# An antibody Fv against a pilus biosynthesis protein Q domain

Our target is the toxin co-regulated pilus biosynthesis protein Q C-terminal domain-containing protein from Burkholderiaceae.

Target sequence: MATRVTSHKTDAPDPQSSADTAVSFALVGGQSLETQLSGWAKQAGWAITWNTPDDWVVPHDYAYGTDFQSAVEKVFTQMAEDGADVRADIWKGNHSVVVDKAGVME

Starting Fv, numbered sequentially along each chain: VH: QVQLQQSGPRLVRPSQTLSLTCAISGDSISTRNVLWSWIRQSPSRGLEWLGRTAYSSKWYNDYAVSVKSRITVNPDTSRNQFTLQLNSVTPEDTALYYCARESTYGGSPYFFFDYWGQGTLVTVSS VL: QSALTQPASVSGSPGQSITISCTGTSSGVGRLSSVSWYQQHPDKAPKVLLYEVSERPSGVSSRFSGSKSGNTASLTISGLQAEDQADYHCSSAGFFRPSVFGGGTKLTVL

In silico complex, binder last:
Amino acid sequence: MATRVTSHKTDAPDPQSSADTAVSFALVGGQSLETQLSGWAKQAGWAITWNTPDDWVVPHDYAYGTDFQSAVEKVFTQMAEDGADVRADIWKGNHSVVVDKAGVME
Amino acid sequence: QVQLQQSGPRLVRPSQTLSLTCAISGDSISTRNVLWSWIRQSPSRGLEWLGRTAYSSKWYNDYAVSVKSRITVNPDTSRNQFTLQLNSVTPEDTALYYCARESTYGGSPYFFFDYWGQGTLVTVSS
Amino acid sequence: QSALTQPASVSGSPGQSITISCTGTSSGVGRLSSVSWYQQHPDKAPKVLLYEVSERPSGVSSRFSGSKSGNTASLTISGLQAEDQADYHCSSAGFFRPSVFGGGTKLTVL
């Protein structure tokens, strides 16, 4: 079972340079990972598509910084290191994240 | 300095509930970014993490899959302690039980067991 | 069976250096990530020696050092002393997975 993080760039310019984001992205222990990442996406003006039946209860509080893309990358990098059956495809130009089981194309 | 003091019965009959208490001094059970765990040790399985309780915006628990259907870990903030209850025990639950604090330093996302209770040998037999 | 593999026993003479290995699996819950080491004297609770592979908590002798290469972590004890005779346990912590332990290594000081 393998976990992967793949970031995809489009030809669109990076819209984050125009955003006034004072938001800190953090996970709260004891709550759903999917729910919290969906909240991050809403705050950042991104869309997240959760294409797996799996979810995780976050085991403890942890802060990931103020940039949505890098925060999501760190979360899924940690999941990959843990061997979780999940991957994230991050589309910077479209402000979209797609979460699937590892090895599934969508 | 943090100390964990265990108490509870050492002999439990099969099908009954194993109950242990861990009293904390030198720290608060409600400390953020600290987790309060139970671990057991047997010759055949070595050290085995069982479960934990922690406080963030509310109290929450995390349990090992192997015991998830039978275990409860409860905080008691008024006494600054936490308990283990393991239901429907069998002789395979005979082990040396430890409570432990999990902590992390330097902003690391990874926790380790920095303080342990003295241990309680629990025998499950008729 | 333990998720992490340790030798059942090692031995050394006073003043020598010894190394205890801890090998994880290539995938799953046994992958090495953040490795900790615990010393356990007979009839005593474990005591943390190292966390995050090589970091020593306050009060732990610099004779204890740690490293990780690939899927194997190592605890090295230099200047071996009689008081080092104990069991040694490795563990690996994941962020979204609970800690797993090795089977333990009995160190005998000759």
């Amino acid at each position: 079972m393998a976990t992967r993080v793949t970031s995809h760039k489009t030809d669109a310019p990076d819209p984050q340079s125009s955003a006034d984001t004072a938001v800190s992205f953090a996970l709260v222990g004891g709550q759903s990972l999917e729910t919290q990442l969906s909240g991050w996406a809403k705050q950042a003006g991104w869309a997240i598509t959760w294409n797996t039946p799996d979810d995780w209860v976050v085991p403890h509080d942890y802060a990931y910084g103020t940039d949505f893309q890098s925060a999501v990358e760190k979360v899924f990098t940690q999941m990959a290191e843990d061997g979780a059956d999940v991957r994230a495809d991050i589309w910077k130009g479209n402000h979209s994240v797609v979460v699937d089981k590892a090895g599934v194309m969508e | 300095q943090v100390q964990l003091q265990q108490s509870g019965p050492r002999l439990v009959r099969p099908s009954q509930t194993l109950s242990l208490t861990c009293a904390i001094s030198g720290d608060s059970i409600s400390t953020r970014n600290v987790l309060w765990s139970w671990i057991r040790q047997s010759p055949s399985r070595g050290l085995e993490w069982l479960g934990r309780t922690a406080y963030s915006s509310k109290w929450y628990n995390d349990y090992a899959v192997s015991v998830k259907s039978r275990i409860t870990v409860n905080p008691d903030t008024s006494r600054n302690q936490f308990t283990l209850q393991l239901n429907s025990v069998t002789p395979e639950d005979t082990a040396l039980y430890y409570c432990a604090r999990e902590s992390t330093y330097g902003g690391s996302p990874y926790f380790f067991f920095d303080y342990w209770g003295q241990g309680t040998l629990v025998t499950v037999s008729s | 069976q333990s998720a992490l593999t340790q030798p059942a026993s090692v031995s050394g003479s006073p003043g020598q250096s010894i190394t205890i290995s801890c090998t994880g699996t290539s995938s799953g819950v046994g992958r090495l990530s953040s490795v900790s080491w615990y010393q356990q004297h007979p009839d005593k609770a474990p005591k943390v020696l190292l966390y995050e592979v090589s970091e020593r908590p306050s009060g732990v002798s610099s004779r204890f050092s740690g490293s990780k290469s690939g899927n194997t972590a190592s605890l090295t004890i230099s200047g071996l002393q009689a008081e080092d005779q104990a069991d040694y346990h490795c563990s690996s912590a994941g962020f979204f997975r609970p800690s797993v332990f090795g089977g333990g290594t009995k160190l005998t000081v000759l």

Every structure and binding effect here is computed, and none is measured.

## The heavy chain and the target's loops

We begin with H:K58R in CDR-H2 (H: and L: mark the antibody's heavy and light chains, and target residues have no prefix). The lysine makes no lasting contact with the target. Predicted affinity is essentially unchanged, so the starting design remains the parent, the one we build on. The arginine only grazes G30 and Q31, probably too lightly to matter.

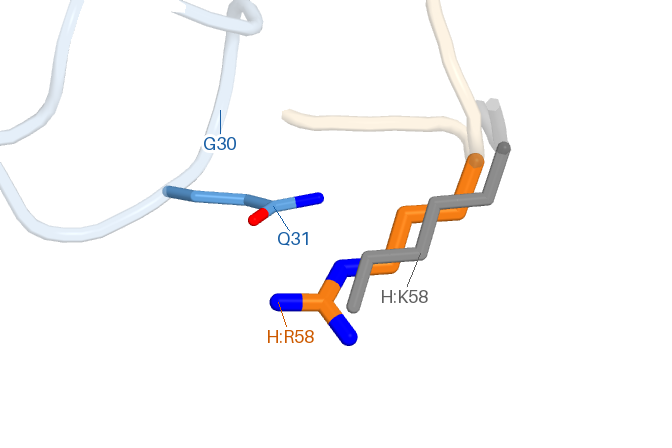
H:K58R near G30 and Q31, with the old side chain gray, the new one orange and the target blue. Each close-up shows one of several predicted models, with close polar atoms joined by dashes; the discussion ignores those that don't recur across predictions.

Now take H:S103T/H:F111L in CDR-H3. The serine has no stable partner on the target, while the phenylalanine rests against H60. Predicted affinity is higher, and this variant becomes the parent. The leucine still meets H60 and the threonine stays unengaged, but elsewhere H:N33 picks up D61, L:R31 reaches G83 and L:F96 meets W56. The loops may settle better, though neither swap can claim the credit alone.

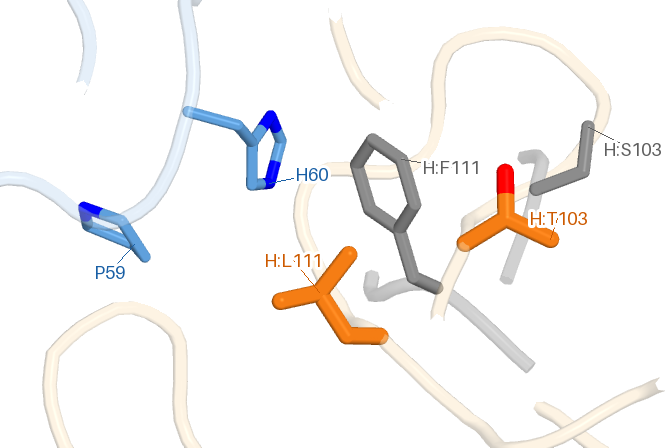
H:S103T/H:F111L with P59 and H60.

In CDR-H2, H:Y60 lies across G29, G30 and P59 and hydrogen-bonds to the P59 backbone. With H:Y60W, predicted affinity hardly moves. Tryptophan keeps the packing and adds V57, but the P59 bond goes, as do those from H:S56 to D61 and H:G107 to Y62. Gains and losses may cancel.

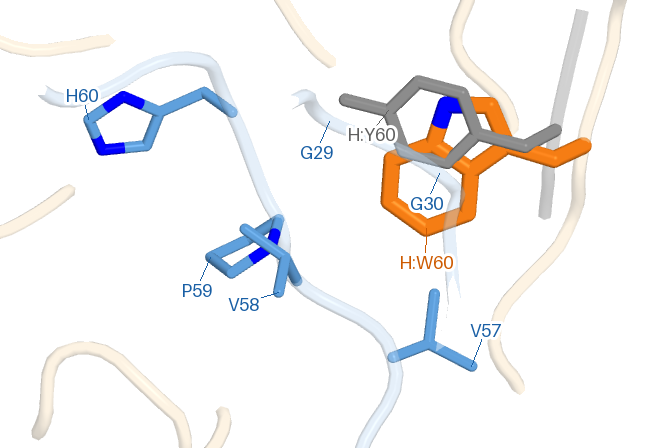
H:Y60W with G29, G30, V57 and P59.

H:Y60Q/L:F96Q replaces that tyrosine along with a CDR-L3 phenylalanine nestled among L33, W56, V58, P59 and M79. Here predicted affinity is far lower. H:Q60 holds only G30, while L:Q96 keeps W56, M79 and its backbone bond to D82. Flexible, polar glutamine is probably a poor substitute for a ring on these largely nonpolar surfaces, although we cannot divide the loss between the sites.

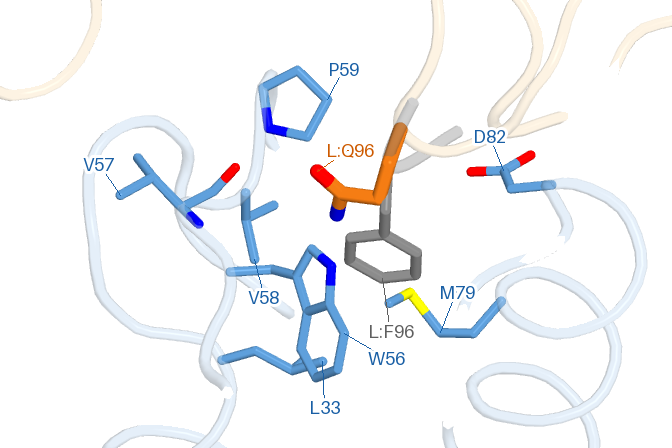
L:F96Q with L33, W56, P59, M79 and D82.

Consider H:S57T/L:G28D. The CDR-H2 serine hydrogen-bonds to Q31, and the CDR-L1 glycine just brushes D82. The pair gives higher predicted affinity, and we carry both swaps forward. Threonine keeps the Q31 bond, aspartate remains on the fringe of D82, and L:R31 lets go of G83. These contacts do not explain the gain.

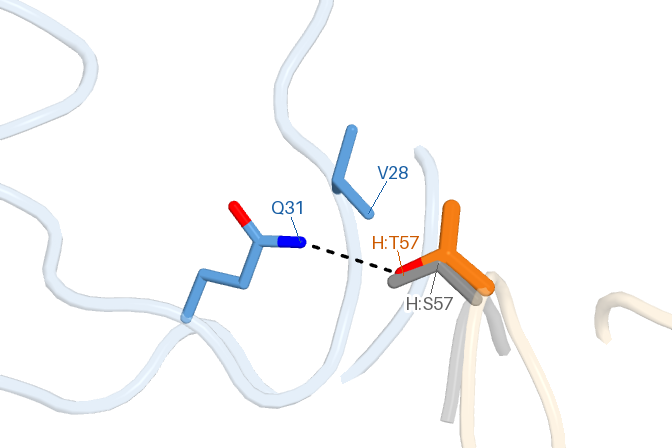
H:S57T with V28 and Q31.

## Around P59, H60 and D61

H:Y60F removes the hydroxyl from the tyrosine covering G29, G30 and P59. Predicted affinity stays level with the parent's. The ring retains all that packing without the bond to the P59 backbone, which suggests that the aromatic surface is what counts.

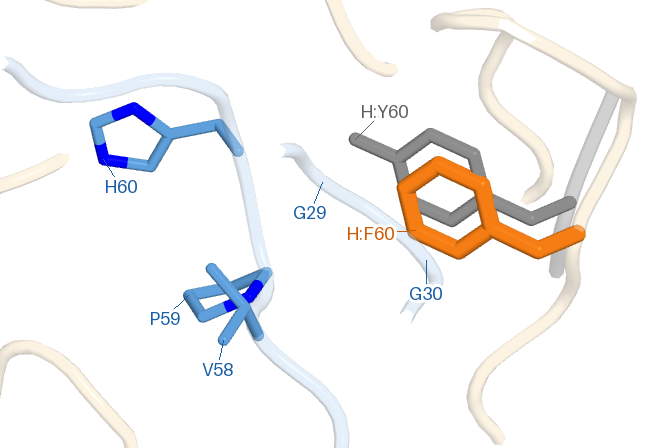
H:Y60F with G29, G30 and P59.

What about H:R32N in CDR-H1, where the arginine forms a salt bridge with D61? We see no real change in predicted affinity. Asparagine only skims D61, so the bridge seems to add little, perhaps because pairing those charges barely repays the cost of taking them from water.

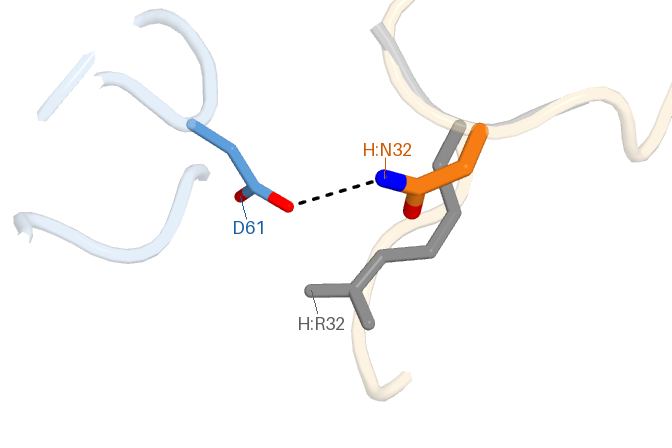
H:R32N with D61.

H:Y60L puts a branched side chain in place of the ring over G29, G30 and P59. Predicted affinity comes out lower. Leucine loses G29 and the P59 hydrogen bond, and the bonds from H:S56 to D61 and H:G107 to Y62 disappear. Tryptophan sheds those same bonds without a net penalty, so the likelier cause is losing a broad, flat face against the glycines.

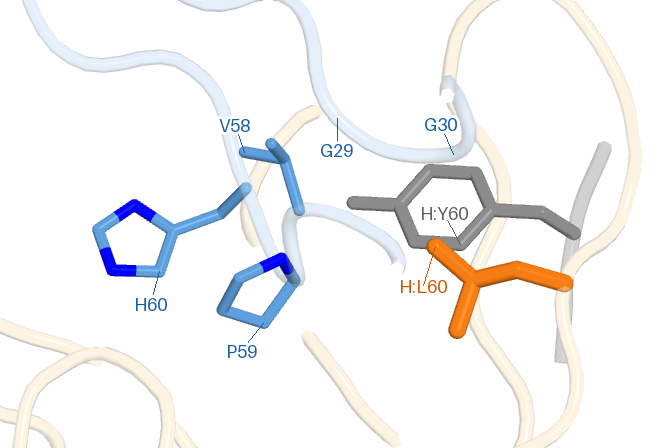
H:Y60L with G29, G30 and P59.

Back in CDR-H3, we have H:S108L/H:L111S. The serine lightly touches Y62, and the leucine leans on H60. This variant has lower predicted affinity than the parent. H:S111 no longer engages the target, H:L108 merely grazes H60 and Y62, and the bonds from H:N33 to D61 and H:G107 to Y62 are lost. Removing hydrophobic cover from H60 is a plausible cause, but the swaps are not tested separately.

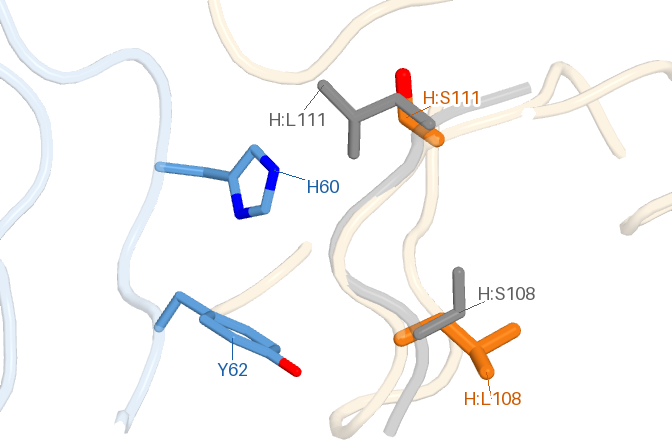
H:S108L/H:L111S with H60 and Y62.

In H:N33D/H:S56T, the outgoing CDR-H1 asparagine touches D61 and bonds to its backbone, while the CDR-H2 serine touches G29 and bonds to D61. Predicted affinity is about the same. The aspartate brings a negative charge close to D61, and the threonine bonds to the G29 backbone instead. That new bond may help offset the repulsion.

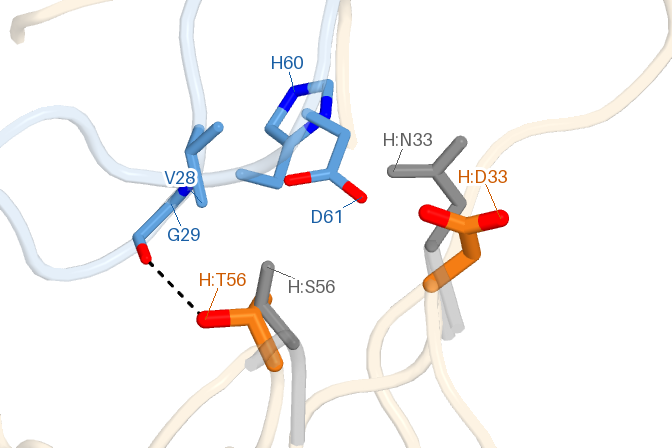
H:N33D/H:S56T with G29 and D61.

H:S56L changes only that serine between G29 and D61. The result is lower predicted affinity. Leucine still touches G29, but its side chain cannot hydrogen-bond. Other contacts suffer too: H:T57 loses Q31, H:Y60 loses G29 and H:G107 loses Y62. Taken with the threonine variant, this suggests a site suited to a small hydroxyl side chain.

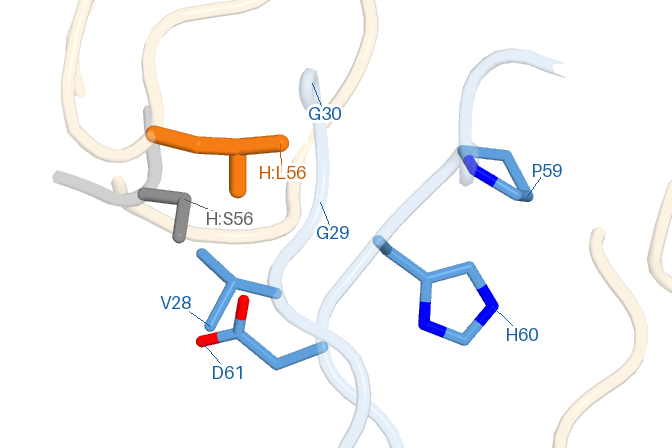
H:S56L with G29, G30 and D61.

H:R32D/H:G107E replaces the arginine paired with D61 and the CDR-H3 glycine whose backbone bonds to Y62. Predicted affinity holds roughly steady. The aspartate has no lasting target contact, again suggesting a dispensable salt bridge. The glutamate keeps the Y62 bond, presumably because that bond needs only the main chain.

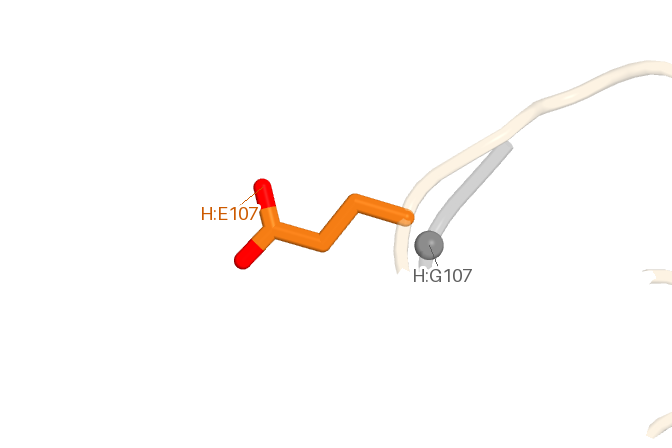
A close-up of H:G107E.

## The Q78 to D82 helix and the neighboring loop

Turn to L:F95A in CDR-L3. The phenylalanine contacts V58, P59, H60, Y62 and Q78, and its backbone bonds to D82. Predicted affinity is higher with alanine, making this the new parent. Alanine keeps Q78 and the D82 bond. Next door, L:F96 gives up L33 but gains L27, V75 and Q78. Removing one ring may let its neighbor sit better against the helix, outweighing the lost packing and the lost bonds from H:N33 to D61 and H:Y110 to E81.

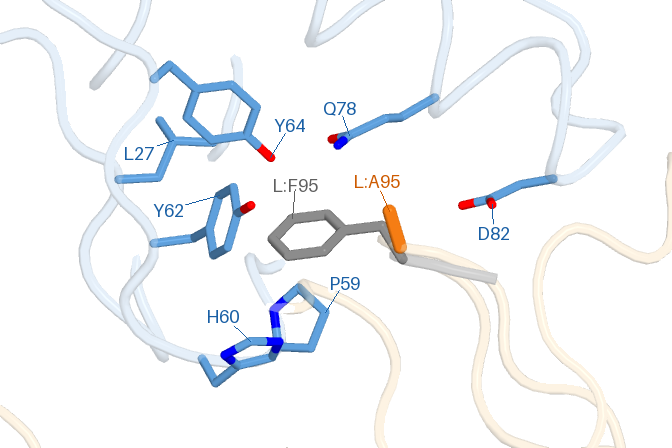
L:F95A with P59, H60, Y62, Q78 and D82.

On this parent, H:R32Y revisits the arginine bridging to D61. There is little difference in predicted affinity. Tyrosine lies against D61 and hydrogen-bonds to it, while H:N33 gains a bond to H60. The position appears to accept very different chemistries without rewarding any of those tried.

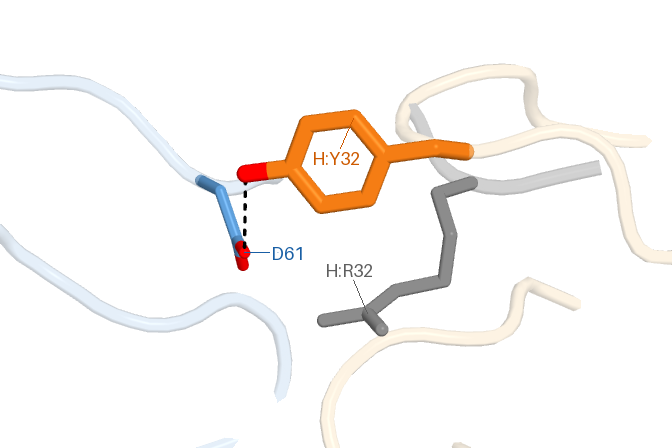
H:R32Y with D61.

H:N33Y/H:R52N changes an asparagine that now only brushes D61 and a CDR-H2 arginine at the edge of P59. For this pair, predicted affinity is lower. The tyrosine settles against D61, but H:N52 makes no stable contact and H:Y60 loses its packing with P59. The arginine may help position that ring, or the bulky tyrosine may shift the loops; we cannot tell which.

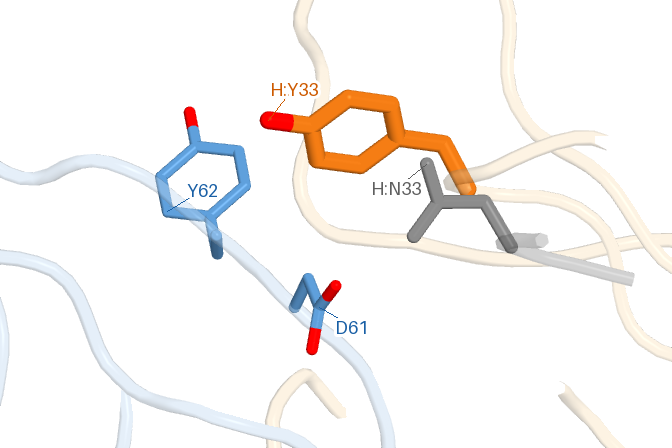
H:N33Y with D61 and Y62.

H:Y110N shortens a CDR-H3 tyrosine that has only glancing contact with Q78 and E81. We get lower predicted affinity. Asparagine does not engage the target, and L:S33 loses its hydrogen bond to E81. The tyrosine may therefore act as a support, holding the light chain in place beside the helix.

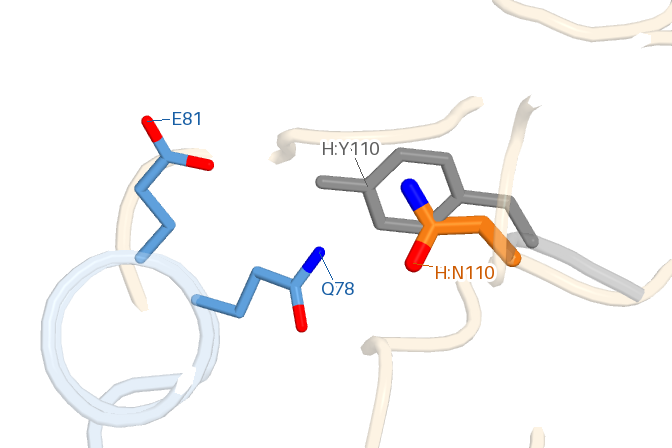
H:Y110N with Q78 and E81.

## The whole interface

The best design carries H:S57T/H:S103T/H:F111L/L:G28D/L:F95A. Its predicted affinity is far higher than the starting design's, and its interface is modelled with confidence.

Final Fv: VH: QVQLQQSGPRLVRPSQTLSLTCAISGDSISTRNVLWSWIRQSPSRGLEWLGRTAYSTKWYNDYAVSVKSRITVNPDTSRNQFTLQLNSVTPEDTALYYCARETTYGGSPYLFFDYWGQGTLVTVSS VL: QSALTQPASVSGSPGQSITISCTGTSSDVGRLSSVSWYQQHPDKAPKVLLYEVSERPSGVSSRFSGSKSGNTASLTISGLQAEDQADYHCSSAGAFRPSVFGGGTKLTVL

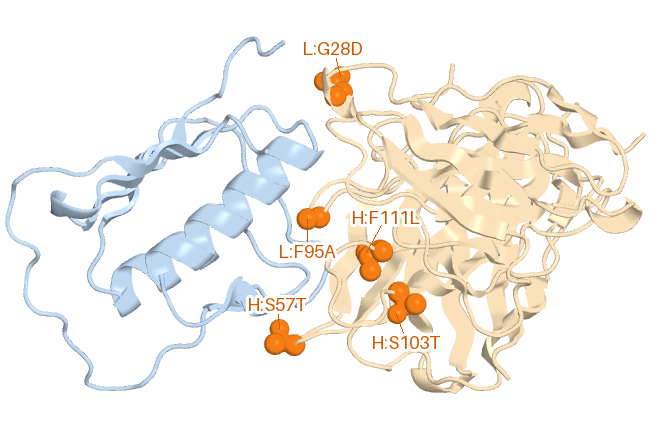
The final complex, with the target pale blue, the binder pale orange and side chains that differ from the start as orange spheres.

So what does this target want? The predictions favor an aromatic ring at H:60, spread over G29, G30 and P59. On the helix side, they favor a small residue at L:95 beside a large hydrophobic one at L:96, both bonding to D82 through the backbone. They also favor a small hydroxyl side chain at H:56 and tyrosine at H:110. Leucine at H:111 against H60 and threonine at H:57 bonding to Q31 fit well too, though these positions, like L:96, are tested only in paired swaps.

The salt bridge from H:32 appears optional. What the predictions discourage is leucine at H:56 or H:60, glutamines replacing the H:60 and L:96 rings together, and the pairs H:S108L/H:L111S and H:N33Y/H:R52N. They also caution against judging a residue by how much of the target it touches: predicted affinity is higher without the well-connected ring at L:95, and lower without the seemingly marginal one at H:110.